The target is the UPF0102 protein A2887_03085 from Pseudomonadota.

Target sequence: MHYNLRYKFGILAEKIAIIFLTIKGYKILEWRYKTHGGEVDIIAQKSHEIIFIEVKARKTKLLIEEVLRPQQIKRIKRAAEIFIAKNPRFHDCLWRFDFIEVGRFFIPKHHKNFIS

Starting minibinder sequence: SKEEQIEAAKRNVKLQLELFLEDYKNGLPSDGADKIVAELAGSSPEIREAAAEVIEEVLEEEEEEEEEEEEEQ

Structure prediction before any mutation:
């Protein structure tokens, strides 16, 4: 097993997003949550909400509809359903879907309630 | 004092973030982000706000270095 792995910019962007979420008072529950039916980059909790967050690492600005394709939205929702089913303590929590953009300037832009 | 605790947190967050970014540039694994999260989780809003300022400062400096490298190509 080779342990000297190179980090992709996407991993850097996700870690930066996690730091900024922590600063805003979010509790990070999962990073890179993957299931048979879907995946989501970050799962966090703040108050009575469970937030499912996608991170996009871009050097150029993109329109939101260009970043969130219907298939990806479906997979994020599936991952959320599986997560809540496996964690009954969150059954009464509200769900929220957020998007975090990390561009060439590294400072995140947090778009709340991105999937309705 | 509270002021001393805030300054110590700022220095530690700065150090850990700089180390994390340096390891990233060298393709090395790093737990620097995890250490920052551990320090800030449960910290006071004052410490988190101060950390946010330091983090923005470090990231802006990183952006300037990236732009200079692109211009030299």
């Amino acid at each position: 097993m080779h342990y000297n792995l190179r980090y992709k910019f996407g991993i850097l962007a996700e870690k930066i997003a996690i730091i900024f979420l922590t600063i805003k008072g979010y509790k990070i529950l999962e990073w890179r949550y993957k299931t048979h039916g879907g995946e989501v980059d970050i799962i966090a909790q703040k108050s009575h909400e469970i937030i499912f967050i996608e991170v996009k690492a871009r050097k150029t600005k993109l329109l939101i509809e260009e970043v969130l394709r219907p298939q990806q939205i479906k997979r994020i929702k599936r991952a959320a359903e599986i997560f809540i089913a496996k964690n009954p303590r969150f059954h009464d929590c509200l769900w929220r879907f957020d998007f975090i953009e990390v561009g060439r300037f590294f400072i995140p832009k947090h778009h709340k309630n991105f999937i309705s | 004092s509270k002021e001393e605790q805030i300054e110590a947190a700022k220095r530690n967050v700065k150090l850990q973030l700089e180390l994390f970014l340096e390891d990233y540039k060298n393709g090395l694994p790093s737990d620097g982000a995890d250490k920052i999260v551990a320090e800030l989780a449960g910290s006071s809003p004052e410490i988190r706000e101060a950390a946010a300022e330091v983090i923005e400062e470090v990231l802006e400096e990183e952006e300037e270095e990236e732009e200079e490298e692109e211009e030299e190509q």

However plausible they look, all structures and binding effects here are predictions, not measurements.

## Design 1: Y24F+R48E

In the starting design, our first baseline, binder Tyr24 rests against target Lys8, Phe9 and Leu12, while binder Arg48 touches target Ile23 and hydrogen-bonds to its backbone. The double swap is predicted to bind far worse. No reliable pose emerges. Losing the tyrosine hydroxyl or the arginine's hydrogen bond could be responsible, but the two changes cannot be separated.

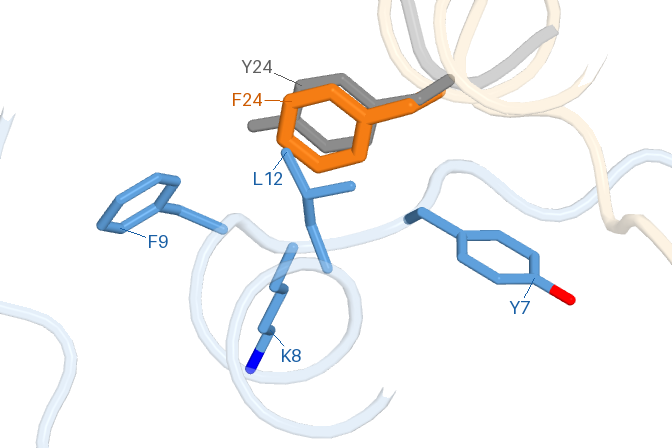
Y24F, overlaid on the earlier pose near target Tyr7, Lys8, Phe9 and Leu12, with the old side chain gray, the new one orange and target residues blue. Here and below, any dashes link polar atoms that lie close in one sampled model; only those that persist from model to model count as bonds in the text.

## Design 2: Y24A

This swap removes the ring that lies against target Lys8, Phe9 and Leu12. It is expected to reduce affinity. The binder again cannot be placed with confidence, which suggests that Tyr24 helps seat its first helix.

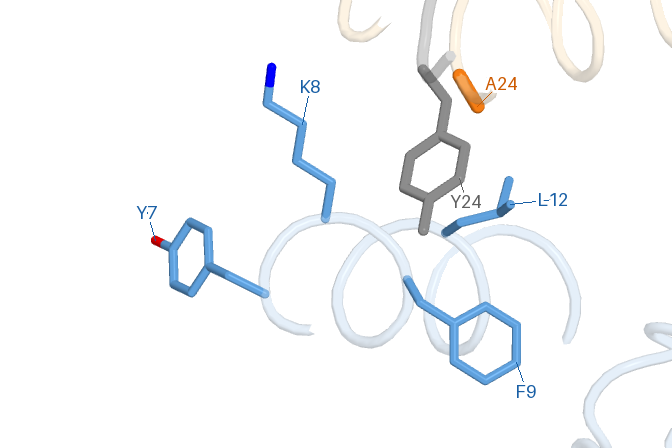
Y24A beside target Tyr7, Lys8, Phe9 and Leu12.

## Design 3: E66D

Glu66, in the binder's third helix, only grazes target Arg104 and Phe106. Shortening it leaves predicted binding about the same. Asp66 has no lasting contact, although binder Glu56 now meets target Ile107 and binder Glu63 meets Phe106. The glutamate was probably contributing little.

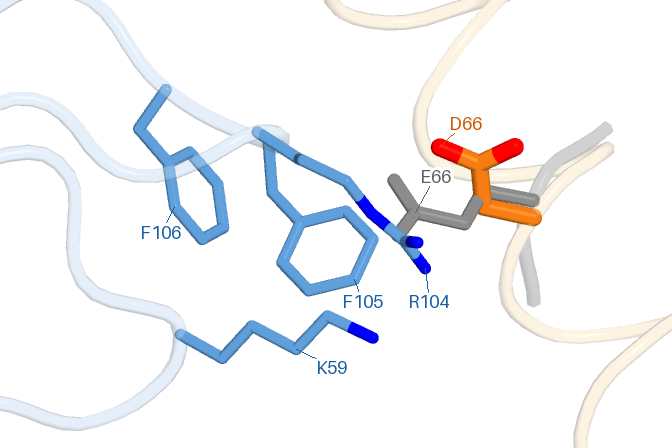
E66D with target Lys59, Arg104, Phe105 and Phe106.

## Design 4: E67L

The next binder residue, Glu67, brushes target Arg104 and Phe105. Leucine here is favored by the calculation. It settles against Phe105, whose aromatic ring likely suits a hydrocarbon neighbor better than a carboxylate. E67L enters the baseline.

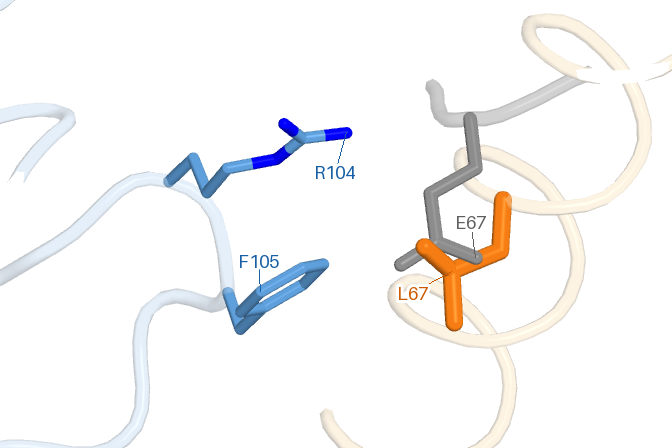
E67L next to target Arg104 and Phe105.

## Design 5: F20L+E66Q

Binder Phe20, in the first helix, contacts target Tyr7, Leu12 and Lys15, while Glu66 skims target Arg104 and Phe106. Together the swaps are predicted to bind better, and both are carried forward.

Leu20 keeps Leu12, and Gln66 leans on target Phe105. Binder Leu21 reaches target Phe106, and binder Ser30 gains a backbone hydrogen bond to Lys15. In exchange, binder Asp34 loses its salt bridge to Lys15, and binder Val37 leaves target Ile18. The smaller leucine may let the helices resettle, and neutral glutamine may suit Phe105, but neither can be credited alone.

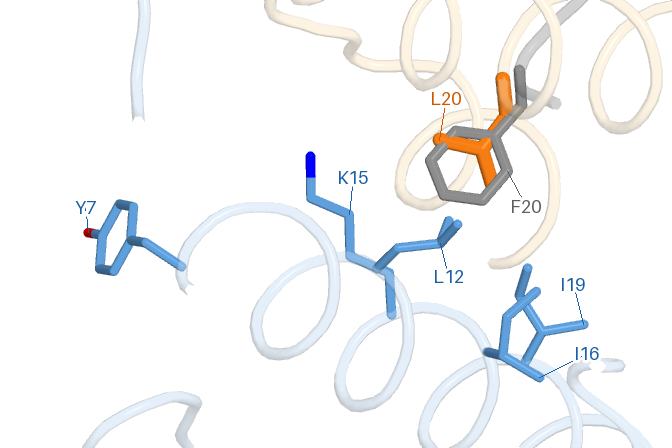
F20L among target Tyr7, Leu12, Lys15, Ile16 and Ile19.

## Design 6: L40Y

Leu40, on the binder's second helix, makes only glancing contact with target Thr22 and Ile23. With tyrosine, the design scores far below the baseline. The ring does press on Ile23, and binder Arg48 and Ala51 gain contacts nearby. However, target Lys8 loses both its contact with binder Tyr24 and its backbone hydrogen bond with binder Gly27. Extra bulk at one end of the interface may pry the other end loose.

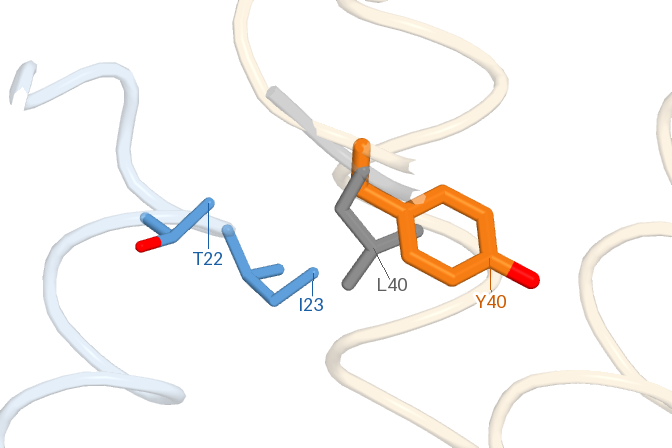
L40Y alongside target Thr22 and Ile23.

## Design 7: I55F

Ile55, in the binder's third helix, touches target Ile23. Phenylalanine is expected to enhance affinity. Its ring reaches target Ile16, Ile19, Phe20, Ile23 and Pro108, apparently filling a hydrophobic hollow between helix and loop that isoleucine could not span. Among other shifts, binder Leu21 gains target Leu12, and binder Ala51 replaces Ala52 against Ile23. I55F joins the baseline.

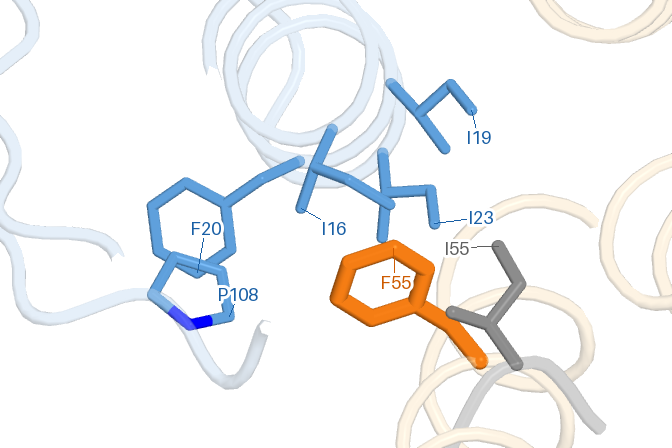
I55F with target Ile16, Ile19, Phe20, Ile23 and Pro108.

## Design 8: A52M+E63A

On the binder's third helix, Ala52 scarcely reaches target Ile23, and Glu63 lies against target Phe105. The pair scores level with the baseline and is not kept. Met52 spreads over target Phe20, Ile23 and Lys24, while Ala63 touches Phe105 and Phe106. Binder Leu21 and Tyr24 lose Phe106, however, so gains and losses may cancel.

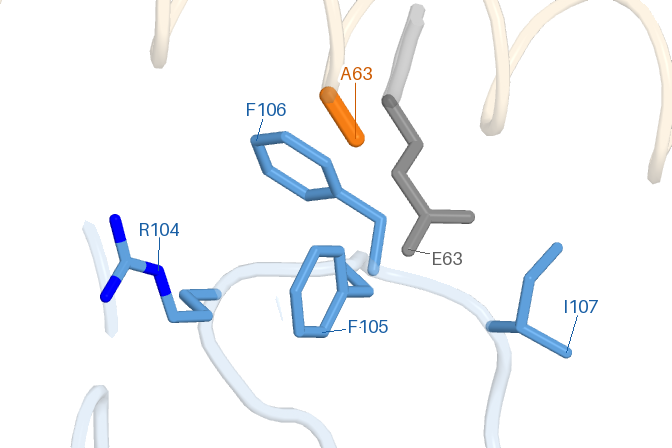
E63A near target Arg104, Phe105, Phe106 and Ile107.

## Design 9: L59I

Binder Leu59 sits against Phe106 and Ile107 in the target's loop. The isoleucine version is expected to be a weaker binder. It keeps both partners, but binder Val37 and Leu40 lose target Thr22 and Ile23, respectively. Branching closer to the backbone may change how the helices sit, even though the side chain's size is unchanged.

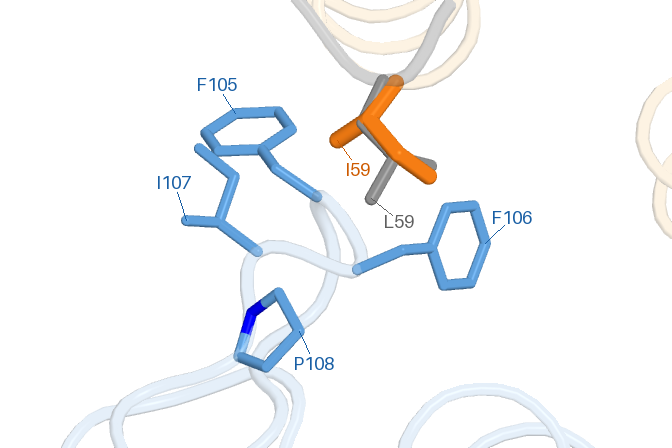
L59I beside target Phe105, Phe106, Ile107 and Pro108.

## Design 10: A41K+E63A

Ala41, in a binder loop, lightly touches target Thr22, and Glu63 contacts target Phe105. The calculation neither favors nor disfavors these swaps, so the baseline stands. Lys41 finds no stable partner and probably faces solvent, while Ala63 retains Phe105.

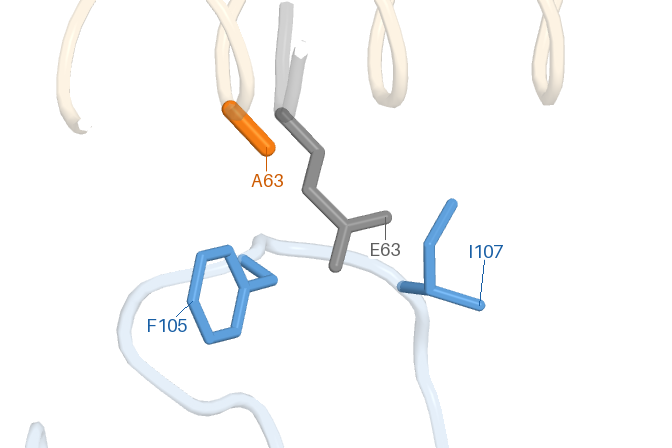
E63A with target Phe105 and Ile107.

## Design 11: E56K+E63A

Here the charge of binder Glu56, which has no consistent target contact, is reversed, and Glu63 is again trimmed beside target Phe105. Predicted affinity hardly moves, and neither swap is adopted. Lys56 just brushes target Ile107 and Ala63 stays on Phe105, so the charge at position 56 seems to matter little.

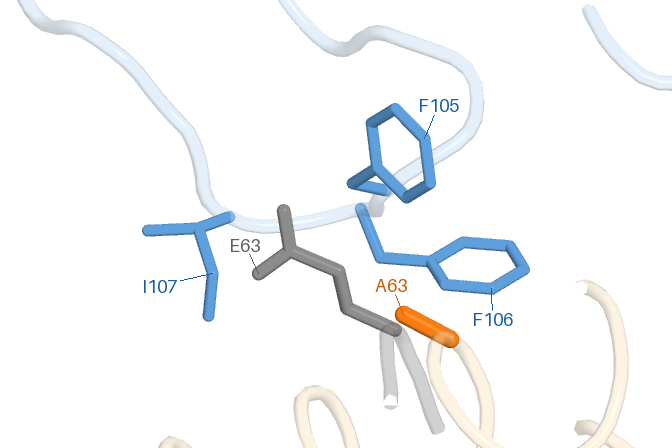
E63A near target Phe105, Phe106 and Ile107.

## Design 12: L17H

Leu17, in the binder's first helix, is at the edge of contact with target Ile16 and Ile19. Histidine is strongly disfavored by the calculation, and no dependable pose is found. Such faint contacts do not explain so large a loss. Leu17 may support the binder's own core, or a polar ring may be costly to bury beside the isoleucines.

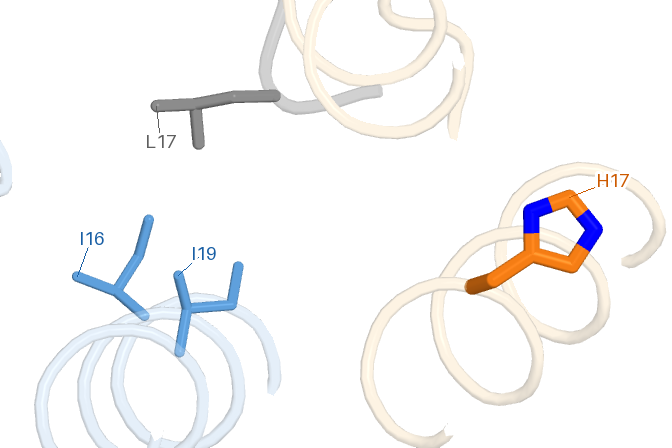
L17H, overlaid on the earlier pose, with target Ile16 and Ile19.

## Design 13: E22S

Glu22 is also in the binder's first helix but has no regular partner on the target. Serine is predicted to bind about equally well and is not retained. It too stays clear of the target, as one would expect at an outward-facing position.

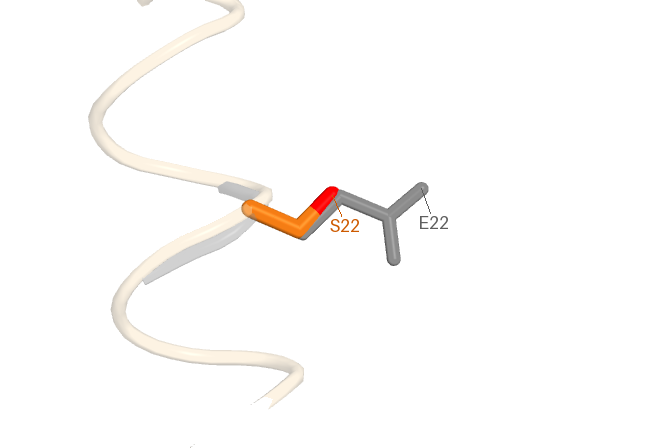
E22S, with no target residue close enough to draw.

## Design 14: L28K

Binder Leu28 lies in a loop, without persistent target contact. Lysine is expected to leave affinity much as it was, and the baseline holds. The new charge finds no partner either, probably remaining in water.

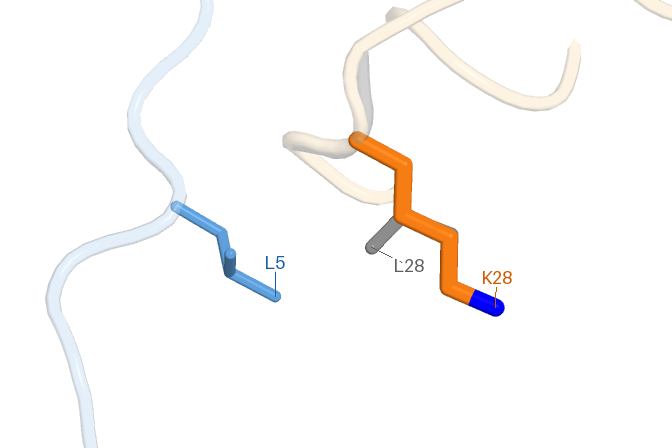
L28K with target Leu5.

## Design 15: A51D

The methyl group of Ala51, in the binder's third helix, nestles against target Ile23. The aspartate design is predicted to bind much worse. Asp51 hardly reaches Ile23, and binder Arg48 loses its hydrogen bond to that residue's backbone. A carboxylate is likely a poor match for this nonpolar spot, and it may also draw the arginine away.

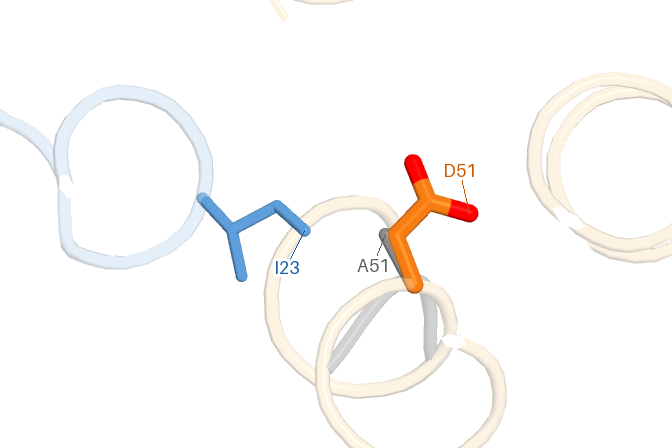
A51D next to target Ile23.

## Design 16: E63A

Binder Glu63, which contacts target Phe105, is now changed by itself. The design scores about even with the baseline and is set aside. Ala63 keeps Phe105 while neighboring contacts reshuffle. This agrees with the paired swaps, suggesting that the carboxylate is dispensable and was masking no large effect of A52M, A41K or E56K.

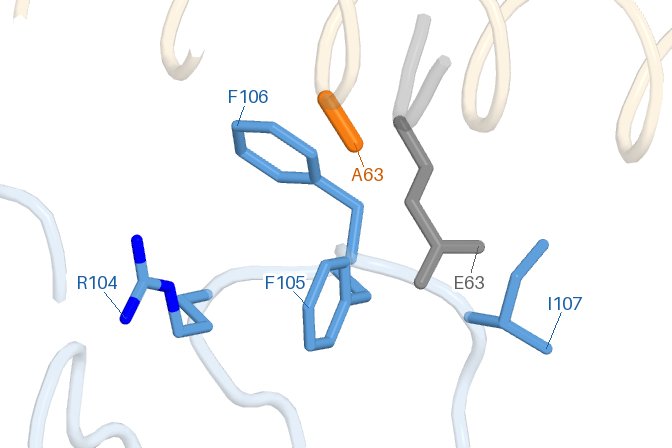
E63A alongside target Arg104, Phe105, Phe106 and Ile107.

## Design 17: A52Q

Binder Ala52 is in marginal contact with target Ile23. Glutamine is expected to make neither a stronger nor a weaker binder, so alanine stays. Gln52 lies more fully against Ile23, but as with methionine, added contact here appears to bring little.

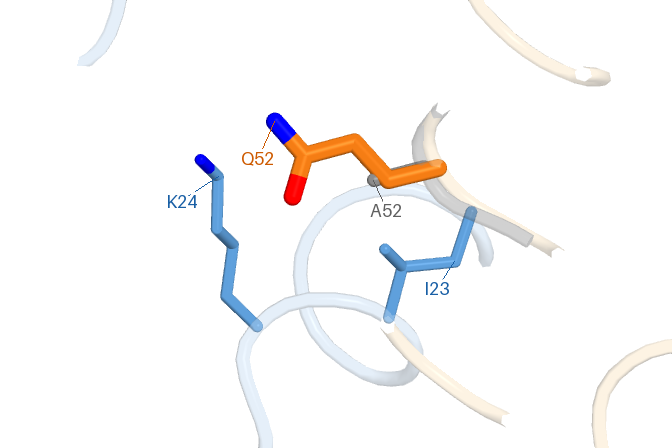
A52Q near target Ile23 and Lys24.

## Design 18: E72Q

Glu72, near the binder's C-terminus, makes no sustained contact with the target. Removing its charge leaves predicted binding essentially unchanged, and the swap is dropped. Gln72 also lacks a partner, presumably because it lies beyond the interface.

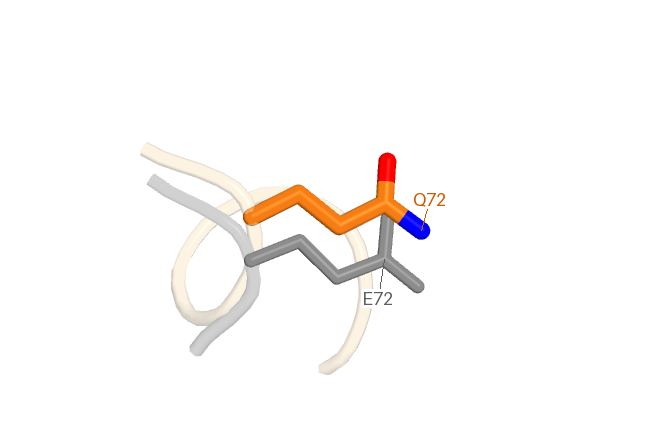
E72Q, with no target residue near enough to show.

## The best design and what the target wants

The best design is Design 7, which carries F20L+I55F+E66Q+E67L. It is predicted to bind far better than the start, with a confidently modelled interface.

Final sequence: SKEEQIEAAKRNVKLQLELLLEDYKNGLPSDGADKIVAELAGSSPEIREAAAEVFEEVLEEEEEEQLEEEEEQ

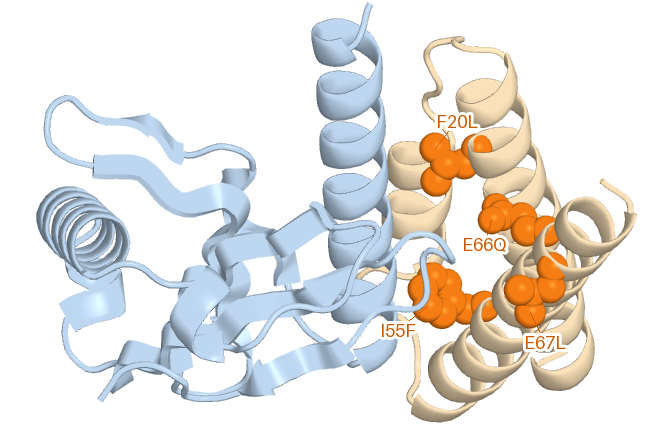
The final complex, with the target pale blue, the binder pale orange and side chains that differ from the start as orange spheres.

The predictions favor a largely nonpolar binder face covering the target's helix from Lys8 to Ile23 and its loop from Arg104 to Pro108. On the binder's third helix, they favor an aromatic ring at 55 to bridge those surfaces, leucine at 59 against target Phe106 and Ile107, and leucine at 67 against target Phe105. Around target Ile23, they favor keeping the binder's small Ala51, aliphatic Leu40 and hydrogen-bonding Arg48, although Arg48 is never changed alone.

On the binder's first helix, the calculation prefers Leu17 and the ring of Tyr24, which covers target Lys8, Phe9, Leu12 and Phe106. Binder Leu20 and Gln66 are favored as a pair. Polar links complete the modelled interface, though none is directly tested: backbone hydrogen bonds from binder Gly27 and Ser30 to target Lys8 and Lys15, and a salt bridge from binder Glu70 to target Arg104.

The predictions argue against histidine at binder position 17, alanine at 24, bulky tyrosine at 40, charged aspartate at 51, beta-branched isoleucine at 59 and the combination Y24F+R48E. They are largely indifferent to the swaps tried at 22, 28, 41, 52, 56, 63 and 72, even where those add contacts.